# Editing a minibinder against phosphoribosyl-AMP cyclohydrolase

A methionine, the very first residue of the target's chain, marks one end of this binding site. From there the site runs along helices and neighbouring loops of a gammaproteobacterial phosphoribosyl-AMP cyclohydrolase, an enzyme of histidine biosynthesis. The starting minibinder has 67 residues and lays its second helix across this surface. Every structure and every verdict on binding here comes from computation, not experiment.

Target sequence: MAINETDVKLFVDSWKQGVLDIKNVYDNKGDYQEQASKFLKTHYLFETESVLFKPTLTREEIFRNSFDRALSYFIGGDIDEDKGFAIQEWKSIDTDQINILIEDELIIAMGILSFKSDEVLKVAFTFMLKESNSNLKIKVHHSSLIK

Starting binder: MSPLDELMEMVEEISIEADDKLEEIIKELAENGASDETVAEVAELQADLRLSFYEILFRLRRMRNEQ

Each mutant carries an edit to the binder and is compared with the parent, meaning the best design so far.

## Ala47Ser

What does a hydroxyl do at binder Ala47, which rests against the target's Asp21 and Gln35?

The mutant ranks worse than the parent, and its position on the target becomes uncertain. Serine is hardly larger than alanine, so polarity is the likelier problem: a covered hydroxyl gives up water and may find no well-placed partner in return.

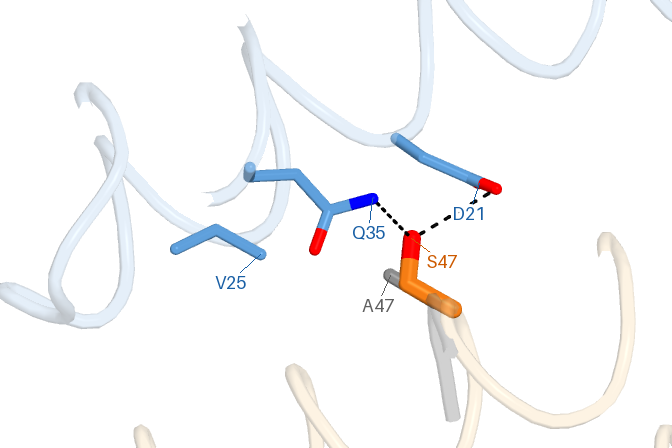
Ala47Ser beside Asp21, Val25 and Gln35, with the old side chain in gray, the new one in orange and target residues in blue. Each close-up shows one of several predicted models, with close polar atoms joined by dashes; the discussion ignores those that don't recur across predictions.

## Ala40Leu

Binder Ala40 only grazes the target's Asn28, Lys29 and Gly30, so how does leucine fare there?

The edit is predicted to be deleterious, and no reliable binding arrangement emerges. The binder passes the end of a target helix here, and what looks like a gap may be too shallow for leucine.

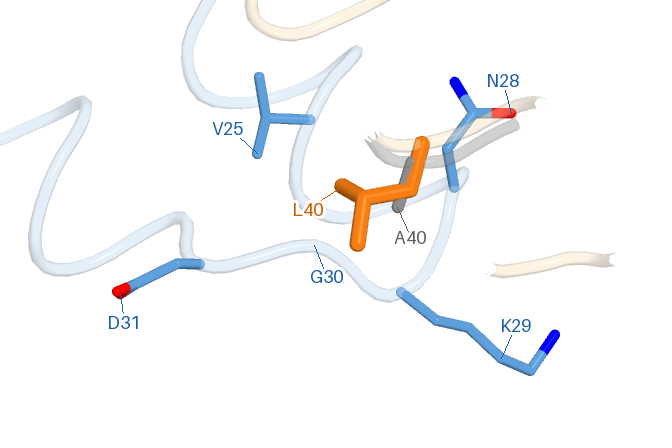
Ala40Leu with target residues Asn28, Lys29 and Gly30.

## Glu55Met

What follows when binder Glu55, which lies against the target's Ser134, becomes methionine?

The mutant ranks about level with the parent. Met55 makes no lasting contact with the target, while binder Arg61 adds packing against target Asp7. Losing the charge at no apparent cost suggests that position 55 contributes little.

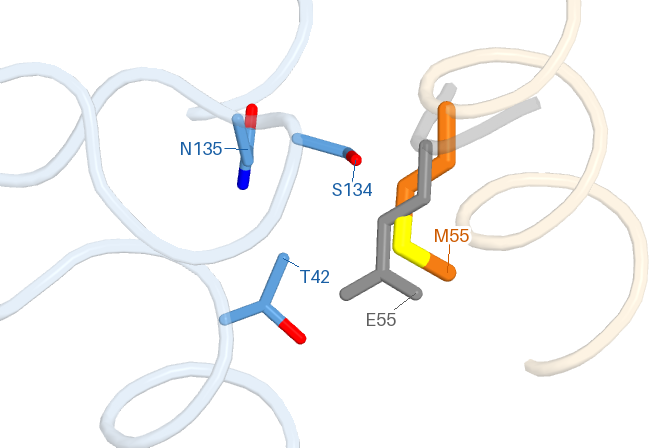
Glu55Met near target residues Thr42, Ser134 and Asn135.

## Glu44Asp

Binder Glu44 touches the target's Val25 and Gly30 and hydrogen-bonds to the backbone of its Asp31. What happens with a shorter acid?

Glu44Asp scores below the parent, and the complex cannot be modelled with confidence. Since the charge is unchanged, length probably matters: aspartate has one less methylene with which to cover Val25 and reach the loop backbone.

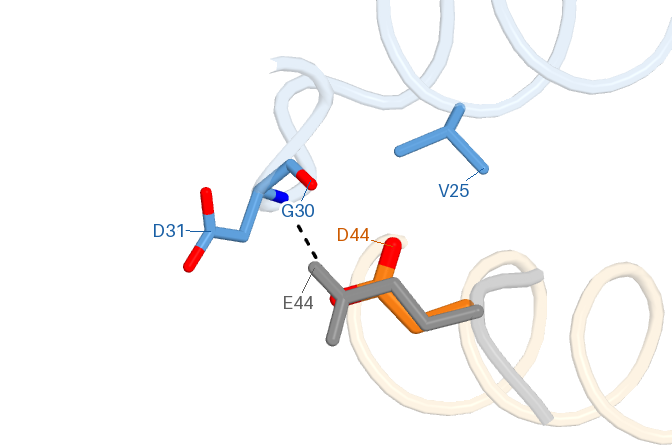
Glu44Asp with target residues Val25, Gly30 and Asp31.

## Ala47Phe

How does an aromatic ring do in place of binder Ala47, next to the target's Asp21 and Gln35?

It is predicted to be damaging, leaving the binder without a dependable placement. Phenylalanine probably needs more room than the two target helices offer and holds the binder away from them.

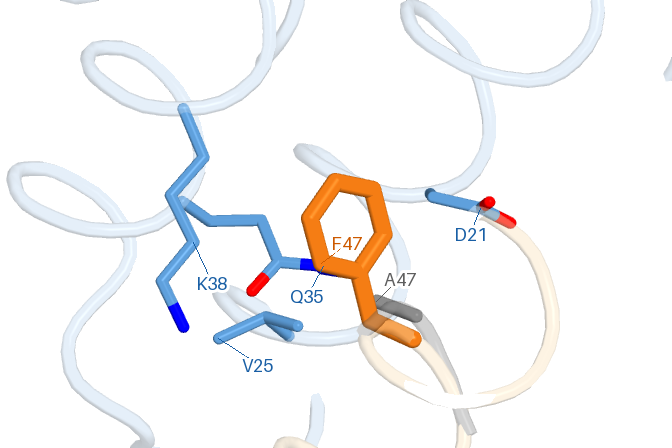
Ala47Phe among target residues Asp21, Val25, Gln35 and Lys38.

## Glu66Gln

What is the effect of turning binder Glu66, which leans on the target's Met1, into its uncharged amide?

The edit is predicted to be neutral. Gln66 keeps the contact with Met1, which evidently has little need of a negative charge.

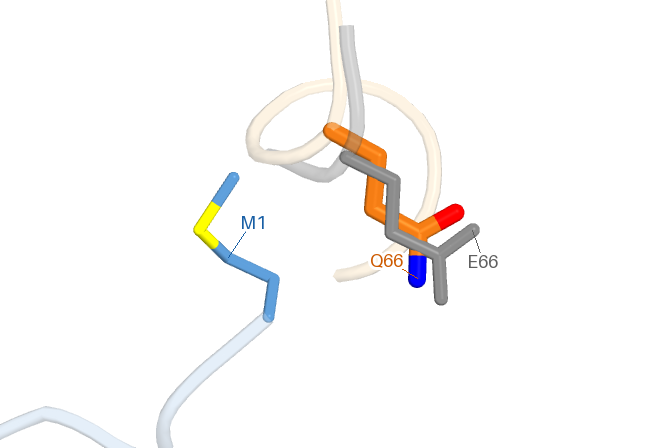
Glu66Gln beside the target's Met1.

## Tyr54Gly

Binder Tyr54 sits among the target's Phe11, Ser14, Thr42 and Asn135. What does glycine make of this position?

The mutant ranks far worse, and its docking is no longer trustworthy. The ring bridges two target helices and a loop, so removing it probably empties a central pocket. Glycine may also loosen the binder's helix.

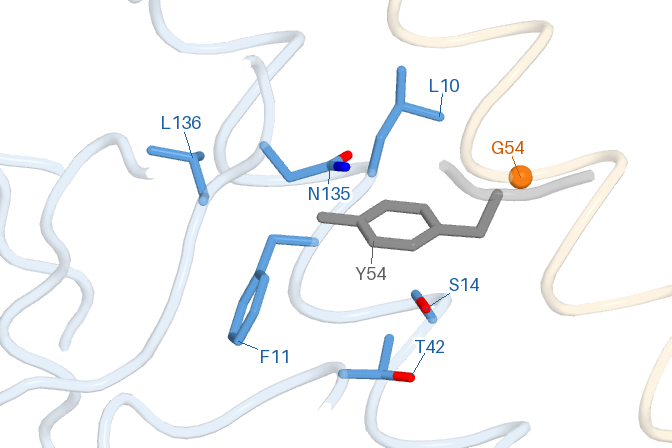
Tyr54Gly with target residues Phe11, Ser14, Thr42 and Asn135.

## Asn65His

How does histidine compare with binder Asn65, which touches the target's Met1?

It is predicted to be tolerated, with no clear gain or loss. His65 rests on the same methionine and finds no further partner, so the ring seems to do much what the amide does.

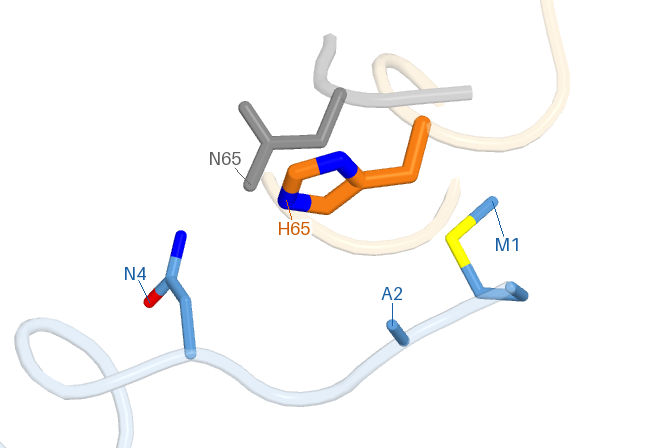
Asn65His near target residues Met1, Ala2 and Asn4.

## Ala47Leu

What does a branched hydrocarbon do at binder Ala47, where the methyl meets the target's Asp21 and Gln35?

Ala47Leu scores far below the parent and yields no convincing complex. Together with the serine and phenylalanine mutants, this suggests a tight spot suited to a small nonpolar group. Size alone does not explain why leucine fares worse than phenylalanine.

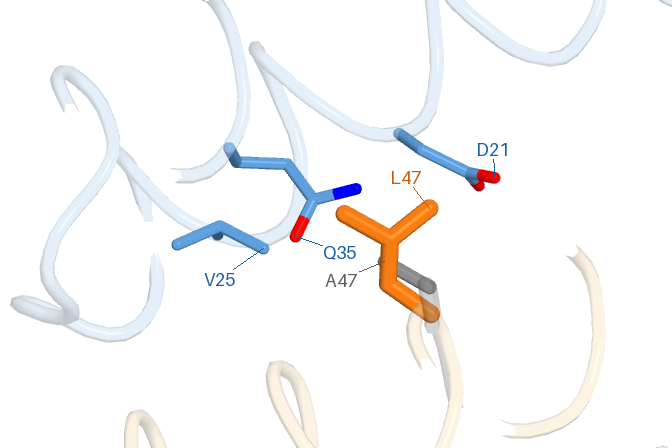
Ala47Leu laid onto the parent's pose, with target residues Asp21, Val25 and Gln35.

## Asn65Arg

Binder Asn65 contacts just Met1 on the target, so what changes when it becomes arginine?

The edit is predicted to be beneficial, and this mutant becomes the parent. Arg65 packs against the target's Met1 and Ala2, hydrogen-bonds to the Ala2 backbone and forms a salt bridge with Asp7. Length and positive charge probably let it engage an acidic patch that asparagine and histidine miss.

Other contacts shift too. Binder Tyr54 gains target Asp13 and Gln17, and binder Phe58 gains target Leu10. Binder Arg50 loses its packing on target Asp21, and binder Leu51 slips off target Lys38 and Thr42.

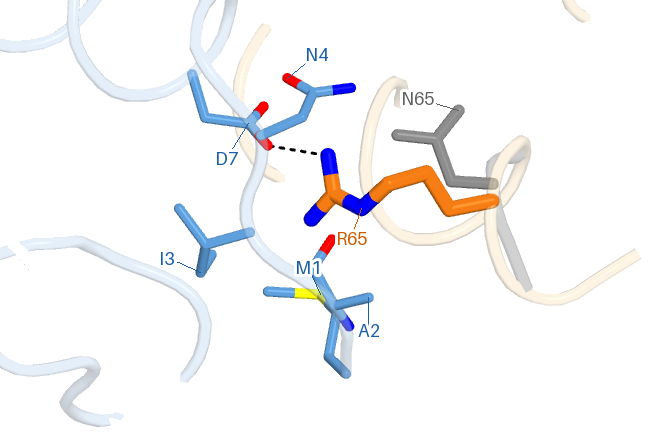
Asn65Arg with target residues Met1, Ala2 and Asp7.

## Glu55Asp

In the new parent, binder Glu55 just brushes the target's Asn135. What does aspartate do there?

The mutant ranks alongside the parent and is not kept. Asp55 hydrogen-bonds to Asn135, and binder Arg50 and Leu51 regain packing on target Asp21 and Thr42, respectively. A hydrogen bond at the rim may simply replace one to water, which fits the indifference of this position to methionine.

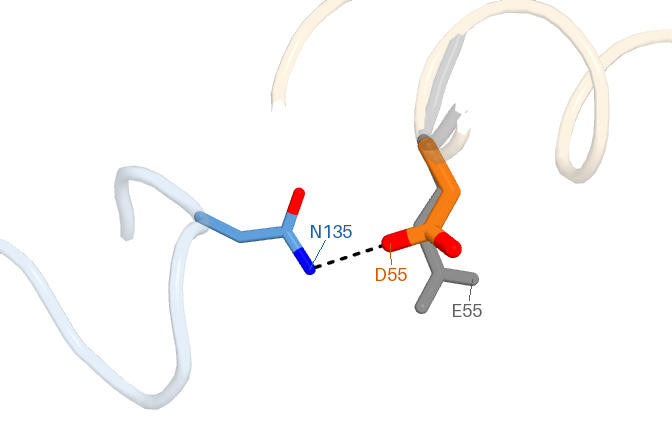
Glu55Asp beside the target's Asn135.

## Ala40Glu

What comes of placing an acid at binder Ala40, in light contact with the target's Asn28, Lys29 and Gly30?

The edit is predicted to be strongly deleterious, and the binding mode becomes doubtful. Lys29 might seem a natural partner, but glutamate, like leucine, is probably too large. Pressing a charge against the loop backbone could add to the penalty.

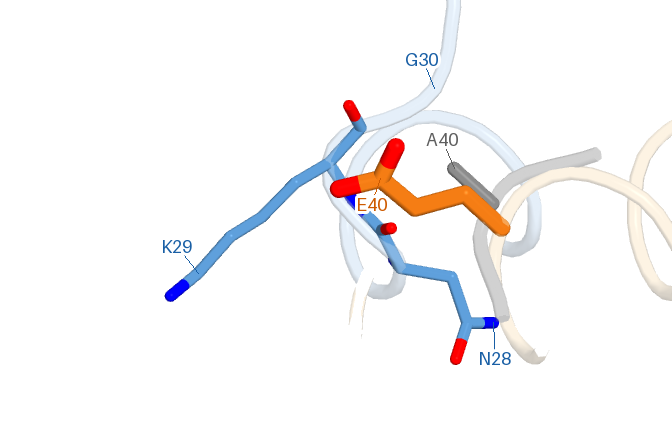
Ala40Glu with target residues Asn28, Lys29 and Gly30.

## Arg50Asn

Binder Arg50 lies against the target's Gln17 and forms a salt bridge with its Asp21. How does a short, neutral asparagine compare?

Arg50Asn ranks far better and is carried forward as the parent. Asn50 keeps the Gln17 contact and hydrogen-bonds to Asp21, while binder Leu51 settles back onto target Lys38 and Thr42. The compact amide may let the helix seat more snugly while still satisfying the aspartate.

Some contacts disappear: binder Tyr54 with target Gln17, binder Phe58 with target Leu10, and the hydrogen bond from binder Arg62 to target Ser134. Binder Asp19 also ends up near the like-charged target Asp21. The contacts alone do not account for so large a gain.

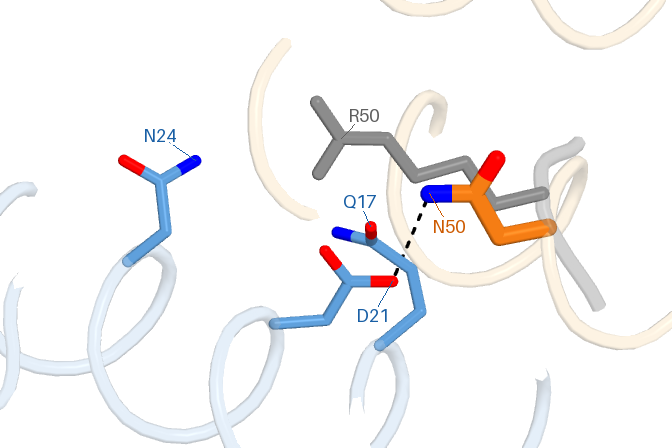
Arg50Asn with target residues Gln17, Asp21 and Asn24.

## Ala40Gly

What if binder Ala40, which skims the target's Asn28, Lys29 and Gly30, loses its methyl?

The edit is predicted to be neutral. Gly40 makes a backbone-to-backbone hydrogen bond with Asn28. Binder Glu44 adds packing on target Gly30 and Asp31, and binder Arg65 bonds to the backbone of target Ala2. Smallness appears to be the requirement at position 40, and alanine already meets it.

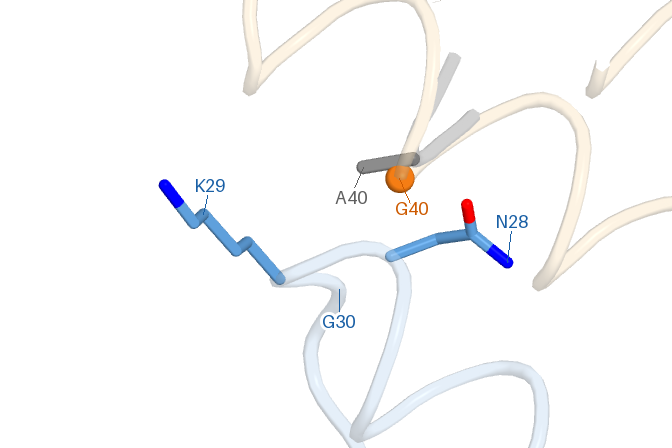
Ala40Gly with target residues Asn28, Lys29 and Gly30.

## Arg61Tyr

Binder Arg61 hydrogen-bonds to the target's Asn4, touches Thr6 and Asp7, and forms a salt bridge with the latter. What does tyrosine do instead?

It scores neither clearly above nor below the parent. Tyr61 lies against the target's Thr6 and Leu10, so nonpolar contact may offset the lost polar bonds. Binder Arg65 gains a bond to the target's Ala2 backbone but gives up the salt bridge to target Glu131 that it makes in this parent.

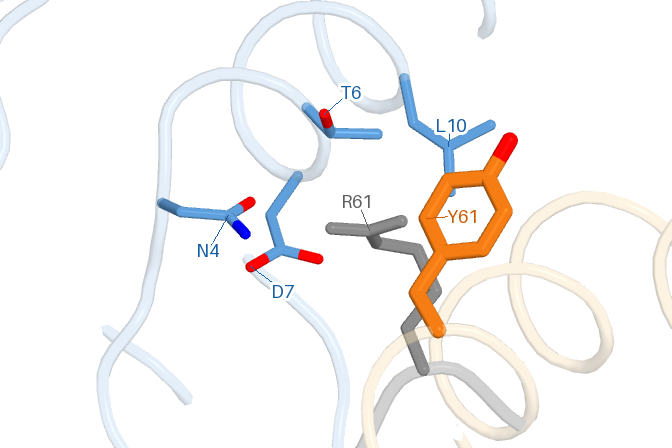
Arg61Tyr with target residues Asn4, Thr6, Asp7 and Leu10.

## Asp19Ser

Asp19, on the binder's first helix, sits near the negative charge of the target's Asp21. What is the result of changing it to serine?

The ranking is essentially unchanged. Ser19 has no persistent target contact, and binder Arg65 again trades target Glu131 for the Ala2 backbone. Any repulsion between the aspartates is probably weak and screened by water.

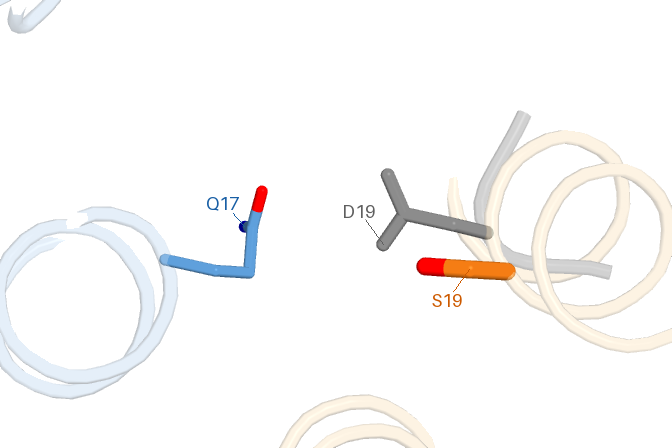
Asp19Ser near the target's Gln17.

## Arg62Lys

How does lysine perform in place of binder Arg62, which pairs with the target's Glu131 and hydrogen-bonds to the backbone of its Asn133?

The swap is predicted to be tolerated, without advantage. Lys62 retains the salt bridge and drops the backbone bond, suggesting that this bond adds little.

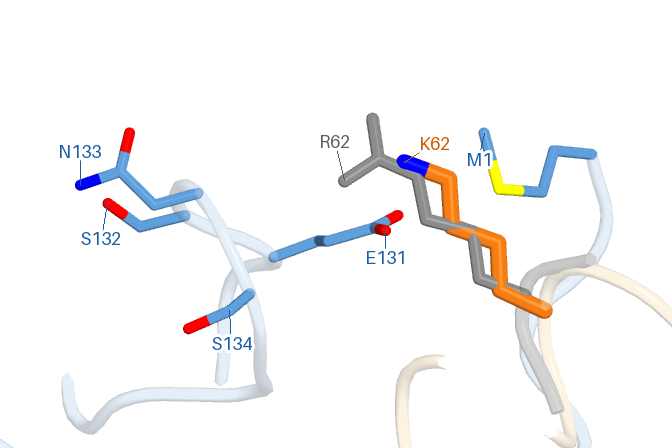
Arg62Lys with target residues Glu131, Asn133 and Ser134.

## Gln46Asn

Binder Gln46 hydrogen-bonds to the target's Asn24, so what happens when the amide is shortened?

The mutant ranks with the parent. Asn46 makes only faint contact with the target's Asp21 and Asn24, so the original hydrogen bond appears dispensable.

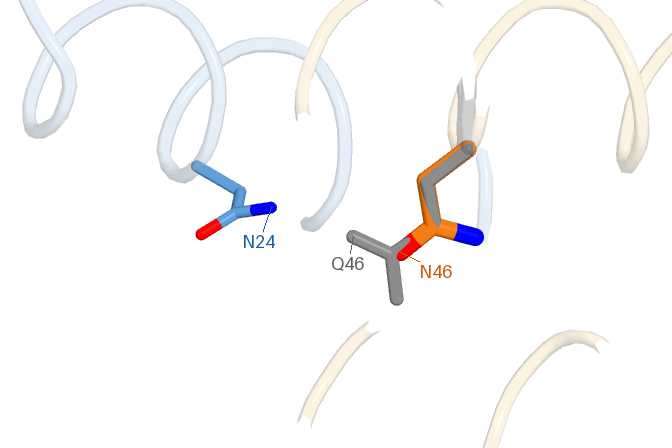
Gln46Asn beside the target's Asn24.

## Leu51Asp

What does aspartate do in place of binder Leu51, which nestles against the target's Lys38 and Thr42?

It is predicted to be severely damaging, with no well-defined complex. Although Lys38 is positive, leucine probably uses its hydrocarbon stem and the methyl of Thr42 as a nonpolar surface. Aspartate would lose that packing and partly bury a charge.

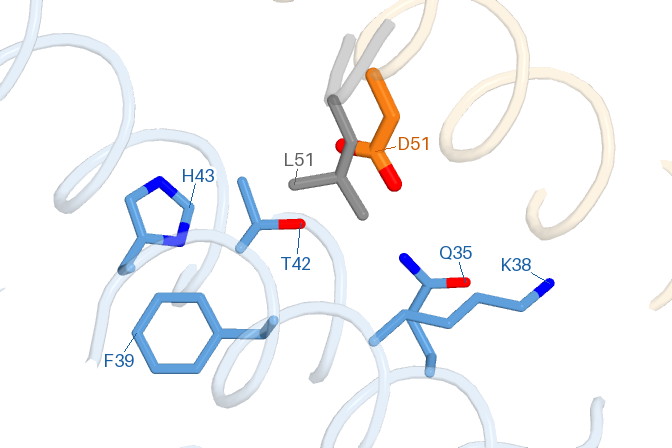
Leu51Asp laid onto the parent's pose, with target residues Lys38, Phe39 and Thr42.

## The resulting design

The best design carries Arg50Asn+Asn65Arg. It ranks far better than the starting binder, and its interface is predicted with confidence.

Final binder: MSPLDELMEMVEEISIEADDKLEEIIKELAENGASDETVAEVAELQADLNLSFYEILFRLRRMRREQ

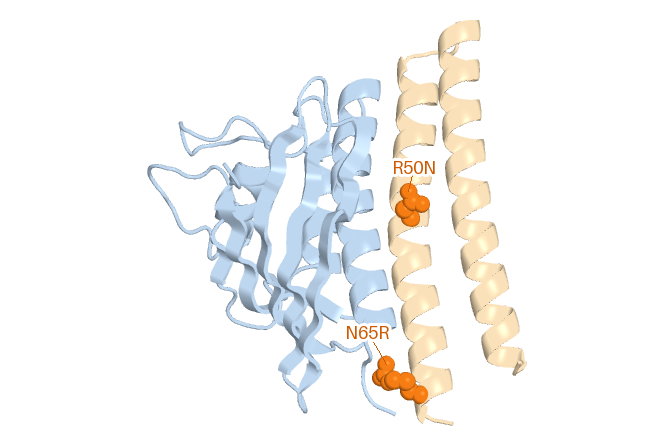
The final complex, with the target in pale blue, the binder in pale orange and the Arg50Asn+Asn65Arg side chains as orange spheres.

## What does this target want from a binder?

The predictions favor a closely seated helix with nonpolar anchors in the middle. Binder Tyr54 supplies a large ring against target Leu10, Phe11, Ser14 and Thr42, and in the final model it hydrogen-bonds to Asn135 and the Leu136 backbone. Binder Leu51 covers target Lys38 and Thr42. Binder Phe58 also packs broadly, though no mutant tests it.

Where the helix passes closest, they favor small side chains: alanine at binder position 47, and alanine or glycine at 40. For polar residues, length appears to count. Glutamate at 44 reaches the target's Asp31 backbone, whereas compact asparagine at 50 suits target Asp21 far better than arginine.

Near the target's N-terminus, they favor arginine at binder position 65, which pairs with target Asp7 or Glu131 depending on the model. Binder positions 19, 46, 55, 61, 62 and 66 accept the substitutions tried without clear benefit.

The predictions argue against bulk at binder positions 40 and 47, a hydroxyl at 47, a shorter acid at 44, an acid at 51 and removal of the ring at 54.